Designing a minibinder against an IS200-like transposase domain

A protein surface that mixes oily and charged side chains poses a chemical problem: a binder must cover the oily groups while leaving the charged ones either paired or in water. Our target, a bacterial transposase IS200-like domain-containing protein, presents such a surface, with aromatic and aliphatic residues on its helices and arginines and lysines close by. The binder is a helical minibinder of 94 residues. All structures and outcomes here are computed, so a prediction, rather than an assay, decides each verdict.

Target sequence: MNRMKQAEHLVLRARLPVLRLRKNKALISHLLFQVSEKFQVKIYNNSLNSNHIHLLVKAPTHKQLHDFLRVLTGQIAQKITGAVRGKKNRFSFWLKPVWRRLVHWGRDFLNLHRYIYQNQLETLGLIAYHPRKRQPPPSRLDLVFFCSGLRTENPLKN

Starting binder sequence: DYTEDVIILKMAKKSLSMQFSKENEGLFEKIQEAMRELLEKLREGASPEEIKRQIREVAELMLELAEKEDERTGGDDPFLRFIIKELRKILRRN

At the start, the binder's first helix runs across the target from Leu143 and Phe146, past His113, to a strand carrying Lys42 and Tyr44. Its second helix meets target Leu143, Val144 and Cys147, and its fourth lays Phe79 and Phe82 against target Trp105 and Phe109. Mutations are always in the binder, and each trial is made on the running best, initially this design.

Trial 1 is M18Y, in the first helix, where the methionine rests against target Ile43. Predicted affinity for the target after M18Y is about unchanged. The tyrosine keeps that contact and adds a hydrogen bond to target Asn46. An exposed hydrogen bond may gain little over the bonds to water it replaces. Met18 stays.

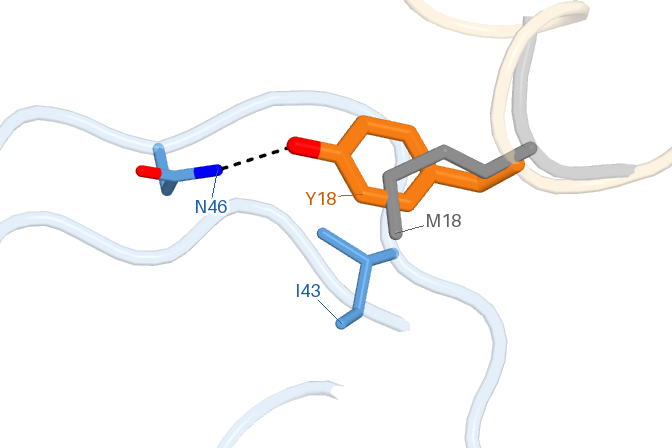
M18Y near target Ile43 and Asn46, with the old side chain gray, the new one orange and target residues blue. In every panel, a dashed line is a polar contact in that particular model; some don't hold up in repeat predictions, and the text doesn't count them.

Trial 2 is Q19I. The glutamine lies against Lys42 and Tyr44 on the target strand. The predicted affinity conferred by Q19I trails that of the running best. Isoleucine retains Lys42 but loses Tyr44, perhaps because its short, branched side chain reaches less far. Gln19 stays.

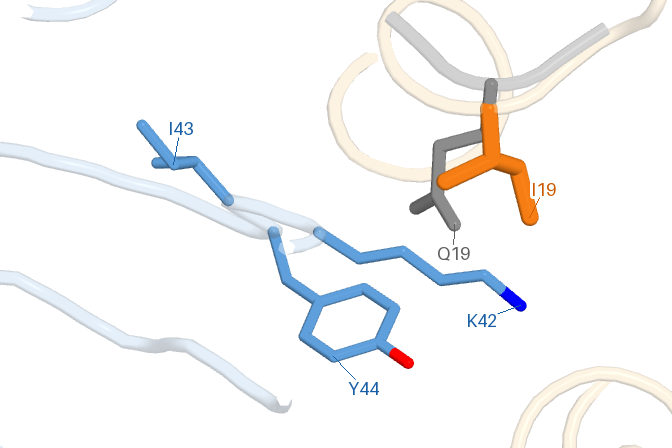
Q19I beside target Lys42, Ile43 and Tyr44.

Trial 3 combines E4D, K41R, L42S and F79L. Binder Glu4 forms a salt bridge with target Arg114, Lys41 grazes Arg140, Leu42 meets Leu143, and Phe79 sits among Tyr44, Trp105 and Phe109. The binder bearing these mutations is predicted to engage the target far less tightly than the running best does. No reliable arrangement of the complex emerges. Shrinking two hydrophobic side chains and shortening the acid could each do harm, but their effects cannot be separated. The set is dropped.

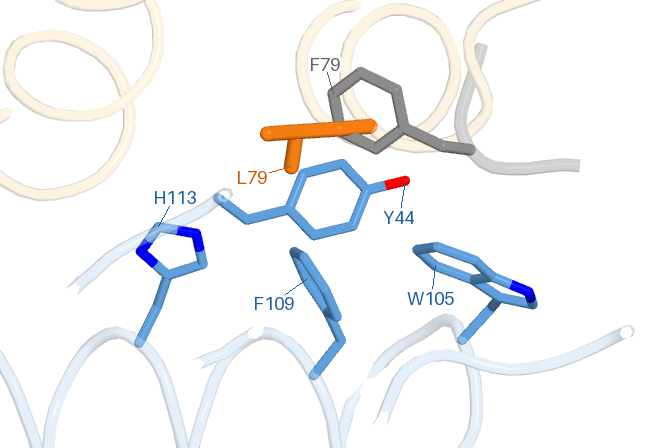
F79L with target Tyr44, Trp105, Phe109 and His113.

Trial 4 is I7F, in the first helix, where isoleucine touches target Pro138 and Phe146. Judged against the running best, I7F confers improved predicted binding. The binder shifts, and the ring settles against target His113 and Arg114. Binder Asp76 gains a salt bridge with target Arg3, while Thr3 leaves Pro138. A flat aromatic face suits both a histidine ring and an arginine side chain, which plausibly explains the gain. This becomes the running best.

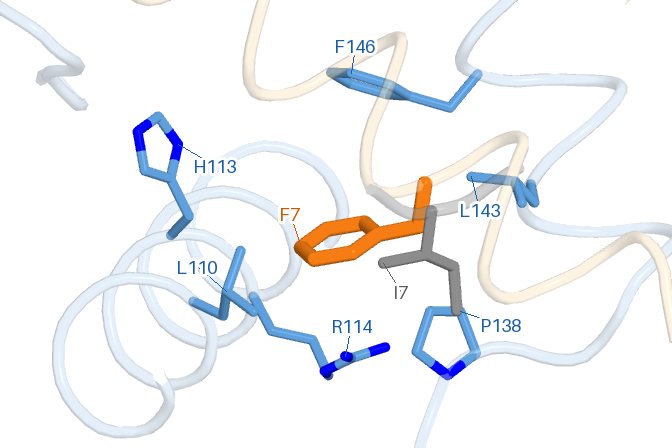
I7F among target His113, Arg114, Pro138 and Phe146.

Trial 5 combines Y2H, D76P and F82A. Binder Tyr2 brushes target Arg140, Asp76 pairs with Arg3, and Phe82 covers Trp105, Gly106, Phe109 and Leu110. If the binder undergoes these mutations, its complex is expected to form much less readily. Its placement becomes too uncertain to read contacts. Alanine would leave a hydrophobic patch uncovered, and proline removes a charge while constraining a loop, so there are several suspects. None of the mutations is kept.

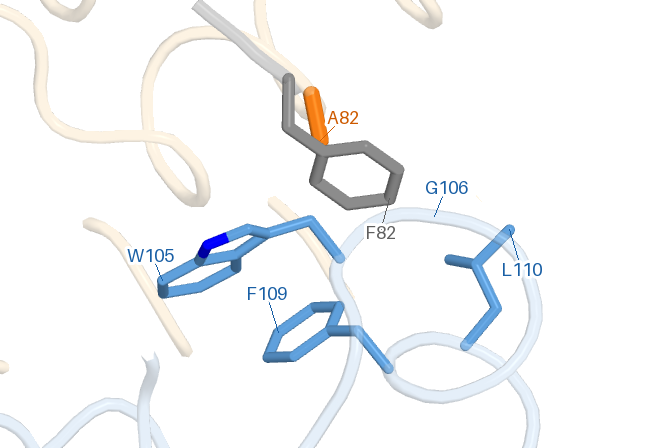
F82A facing target Trp105, Gly106, Phe109 and Leu110.

Trial 6 is K14L, in the first helix. The lysine touches target Asn45 and Asn158 and hydrogen bonds to the latter's backbone. Once K14L is introduced, the modelled interaction weakens. Leucine keeps only Asn45, and the binder shifts, picking up contacts elsewhere that include a salt bridge from Glu4 to target Arg107. These evidently do not compensate. The polar surroundings seem to suit a long, flexible side chain with a charged tip, and Lys14 stays.

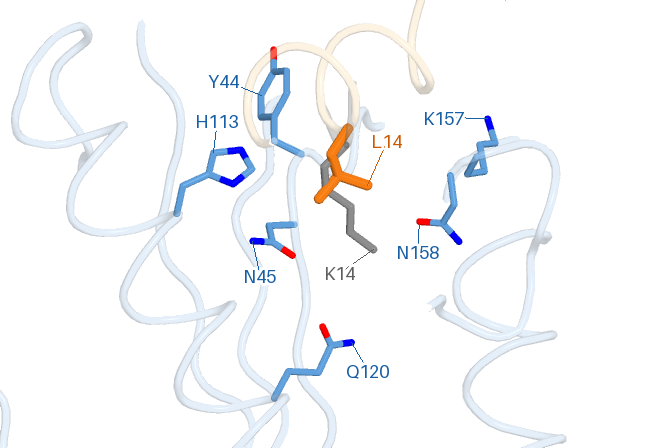
K14L near target Asn45, His113 and Asn158.

Trial 7 combines V6I, K14W and Q19F. Binder Val6 meets target Leu143, Lys14 contacts Asn45 and Asn158, and Gln19 now touches only Lys42. Predicted affinity after these mutations is greatly reduced. Yet Ile6 keeps Leu143, Trp14 hydrogen bonds to Asn45 and reaches His113 and Tyr117, and Phe19 touches Lys42 and Tyr44. The salt bridge from binder Asp76 to Arg3 disappears, but the contacts hardly explain so large a fall. Losing Lys14 is a reasonable suspect given trial 6. The set is dropped.

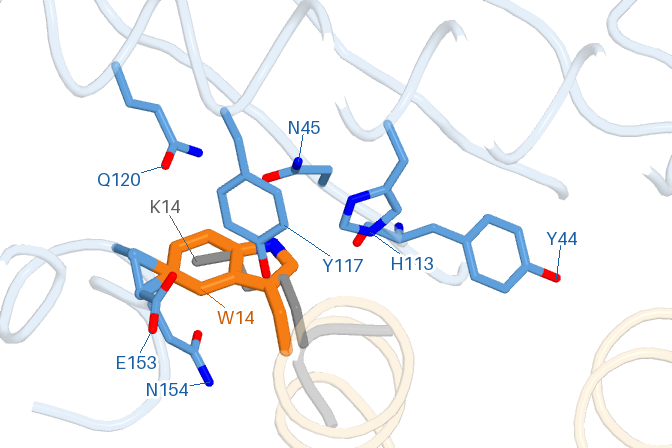
K14W among target Asn45, His113 and Tyr117.

Trial 8 combines F7G, F79R and F82L. Binder Phe7 lies against target His113 and Arg114, while Phe79 and Phe82 share the patch around Trp105 and Phe109. The computed affinity conferred by this set falls far below that of the running best. No dependable binding geometry is found. Glycine removes a side chain and favors helices poorly, and arginine brings charge to an aromatic patch, though neither is tested alone. All three phenylalanines stay.

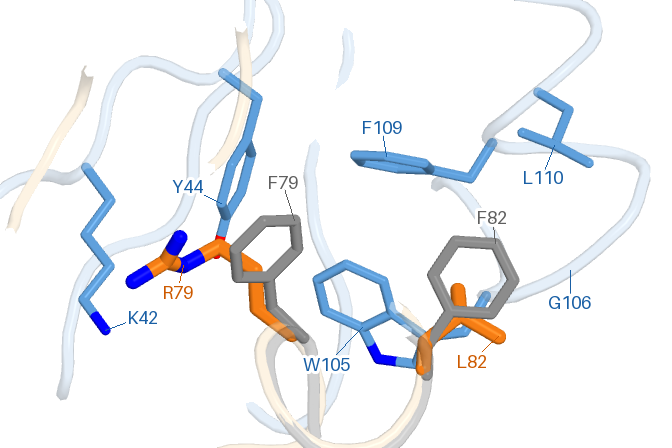
F82L and F79R laid onto the earlier design's pose, beside target Tyr44, Trp105, Phe109 and Leu110.

Trial 9 is F7T, replacing only the ring that contacts target His113 and Arg114. The binder bearing F7T is predicted to engage the target less tightly than the running best does. Threonine just skims Arg114, and the binder moves, separating its Lys10 from target Cys147 and its Phe82 from Trp105. A small polar residue apparently cannot fill the space, and the effect reaches another helix. Phe7 stays.

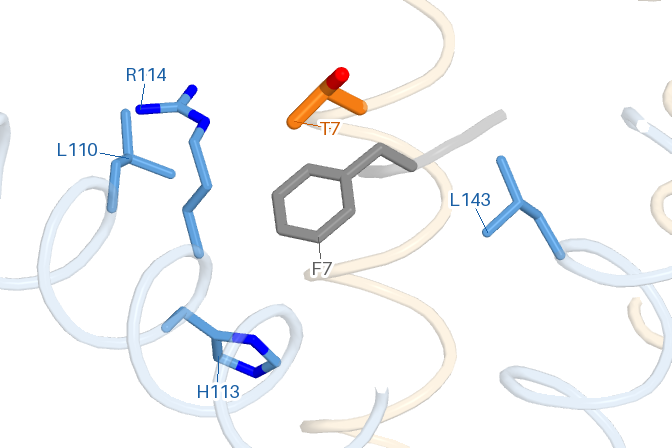
F7T with target Leu110, His113, Arg114 and Leu143.

Trial 10 is R36Q, in the second helix, where the arginine has no lasting contact with the target. Judged against the running best, R36Q confers essentially no change in predicted binding. Glutamine finds no steady partner either, which fits the indifference. The mutation is not carried forward.

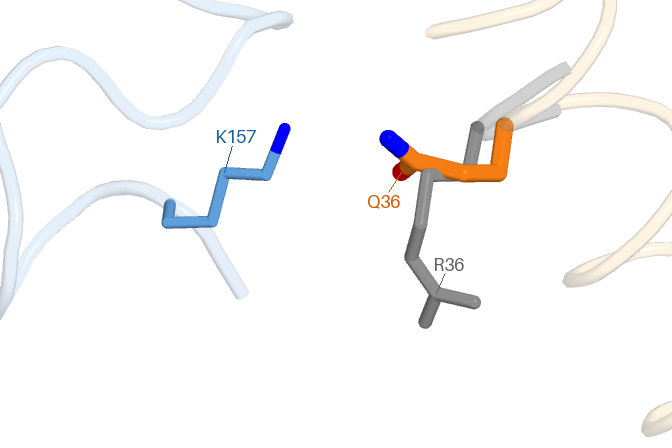
R36Q with target Lys157.

Trial 11 combines T3V, F20I and L39A. Binder Thr3 lightly touches target Arg140 and Leu143, Phe20 sits in a loop without a regular target partner, and Leu39 meets Cys147. If the binder undergoes these mutations, its complex is predicted to form more readily. Val3 rests against Pro138 and Leu143, Ala39 touches Cys147 and Ser148, and Ile20 remains out of contact. Exchanging a hydroxyl for a methyl suits the nonpolar neighbors of position 3, and alanine may let the second helix approach more closely, but the credit belongs to the set. It becomes the running best.

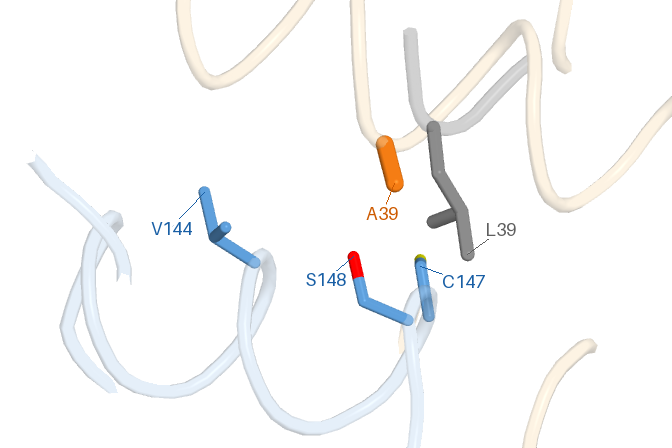
L39A beside target Val144, Cys147 and Ser148.

Trial 12 combines M35L, A39H, P78Q and F79I. Binder Met35 and Ala39 both touch target Cys147, with Ala39 also reaching Ser148. Pro78 meets Trp105, and Phe79 contacts Tyr44, Trp105 and Phe109. Once these mutations are introduced, the modelled interaction weakens sharply. The binder has no trustworthy position on the target. Histidine may crowd position 39, and Phe79 is again lost, but the cause is unresolved. The set is dropped.

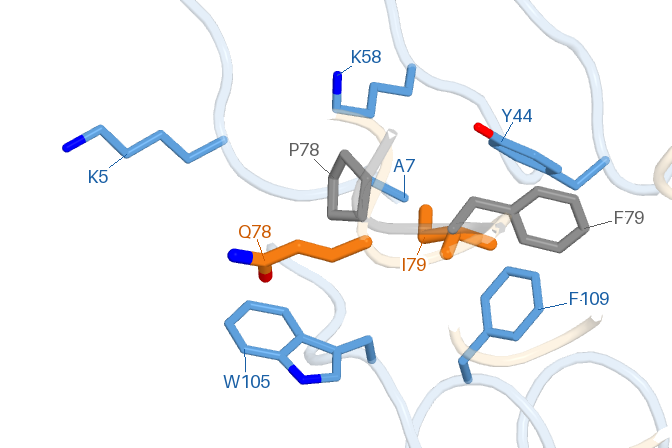
F79I and P78Q near target Tyr44, Lys58, Trp105 and Phe109.

Trial 13 combines F7Y, K10R and F82L. Binder Phe7 now contacts target Leu110, His113, Arg114 and Phe146. Lys10 touches Phe146 and hydrogen bonds to its backbone, and Phe82 spans Trp105, Gly106, Phe109 and Leu110. Predicted affinity after these mutations is roughly unchanged. Tyr7 keeps most of the ring's contacts and adds hydrogen bonds to the backbone of His113 and Arg114. Arg10 does what lysine did, while Leu82 retains only Gly106 and Phe109. Gains and losses may cancel, but F82L is tolerated here, so it need not have caused the result in trial 8. The running best stands.

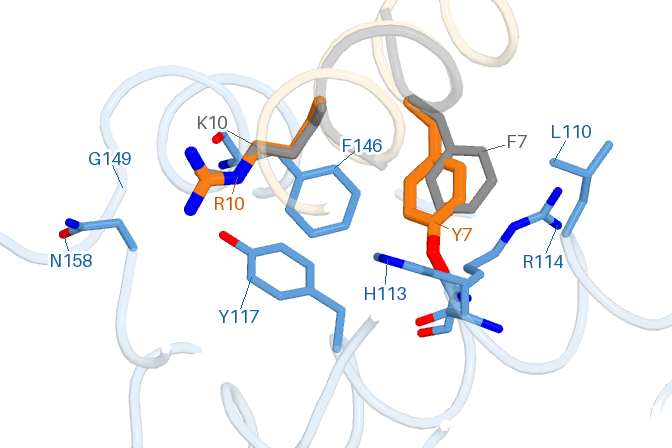
F7Y and K10R with target Leu110, His113, Arg114 and Phe146.

Trial 14 combines F7H, Q19R and K41I. Binder Phe7 lies between target Leu110, His113, Arg114 and Phe146, Gln19 meets Lys42, and Lys41 has no stable target contact. The predicted affinity conferred by this set trails that of the running best by a wide margin. His7 only brushes Arg114, and neither Arg19 nor Ile41 holds a contact. Histidine may be too small and polar to replace phenylalanine, and Arg19 may be repelled by target Lys42. The set is dropped.

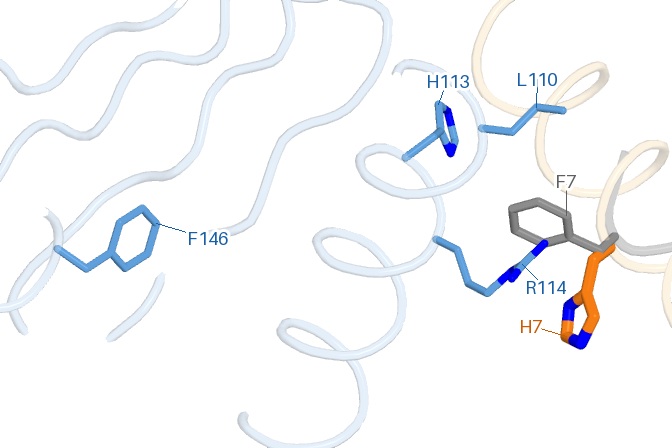
F7H facing target Leu110, His113, Arg114 and Phe146.

Trial 15 combines V3T, F7I and D70Y. Binder Val3 touches target Pro138 and Leu143, Phe7 has the same neighbors as before, and Asp70, in the third helix, has no steady partner on the target. The binder bearing these mutations is expected to engage the target less tightly than the running best does. Thr3 keeps valine's contacts and Tyr70 makes no lasting ones. Ile7 retains Arg114 and Phe146 but trades Leu110 and His113 for Pro138 and Leu143, while binder Met11 loses target Phe109. Together with trial 4, this suggests that position 7 needs a ring's shape as well as hydrophobicity. The set is dropped.

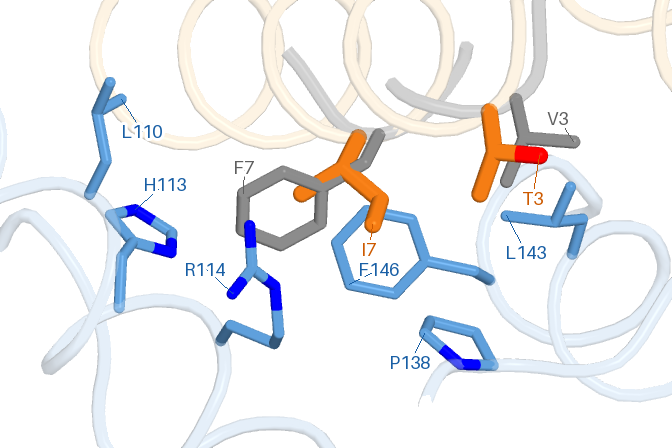
F7I and V3T among target His113, Arg114, Pro138, Leu143 and Phe146.

Trial 16 combines K10A, Q19F, R36Q and M62A. Binder Lys10 touches target Phe146 and bonds to its backbone, Gln19 meets Lys42, and Arg36 and Met62 lack consistent target contacts. Judged against the running best, this set confers improved predicted binding. Ala10 still touches Phe146, and its own backbone hydrogen bonds to target Tyr117. Phe19 lies against Lys42, Gln36 contacts Ser148 and bonds to its backbone, and Ala62 stays out of contact. Binder Arg43 and Pro78 gain target Val144 and Lys58, respectively, although Asp77 loses its salt bridge with Lys42. Shedding positive charge and bulk may ease the approach to this basic surface. Still, R36Q alone was neutral and Q19F appeared in a set that fared badly, so no single mutation earns the credit. The set is kept.

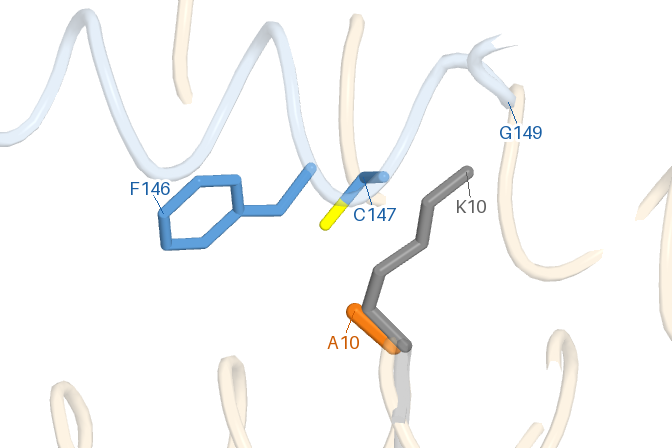
K10A near target Phe146, Cys147 and Gly149.

This design is the best overall, carrying T3V, I7F, K10A, Q19F, F20I, R36Q, L39A and M62A. Its interface is modelled with confidence, and its predicted binding far exceeds that of the start.

Final binder sequence: DYVEDVFILAMAKKSLSMFISKENEGLFEKIQEAMQELAEKLREGASPEEIKRQIREVAELALELAEKEDERTGGDDPFLRFIIKELRKILRRN

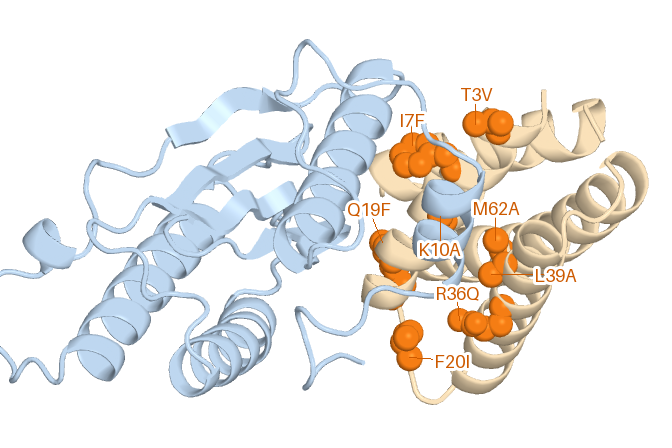
The whole final complex, with the target pale blue, the binder pale orange and side chains that differ from the start as orange spheres.

The predictions favor, most clearly, a large aromatic ring at binder position 7, against target His113 and Arg114 and flanked by Leu110 and Phe146. Phenylalanine serves, and tyrosine appears acceptable. They also favor keeping lysine at position 14, near target Asn45, and hydrophobic cover from binder positions 79 and 82 over target Trp105 and Phe109. Every set that replaces Phe79 fares very badly, though none isolates it, whereas position 82 can accept leucine in at least one setting.

Around this core, the favored design places binder Val3, Val6 and Leu42 against target Leu143, Met11 against Phe109 and Leu110, and small alanines at positions 10 and 39 against Phe146 and Cys147. Binder Glu4 and Asp76 pair with target arginines, Phe19 meets Lys42, and Gln36 bonds to Ser148. These choices have support only in combination. The predictions argue against small, polar or aliphatic replacements for the ring at position 7, hydrophobic replacements for Lys14, and isoleucine at position 19. They also caution against assuming that an added hydrogen bond or contact makes a better design.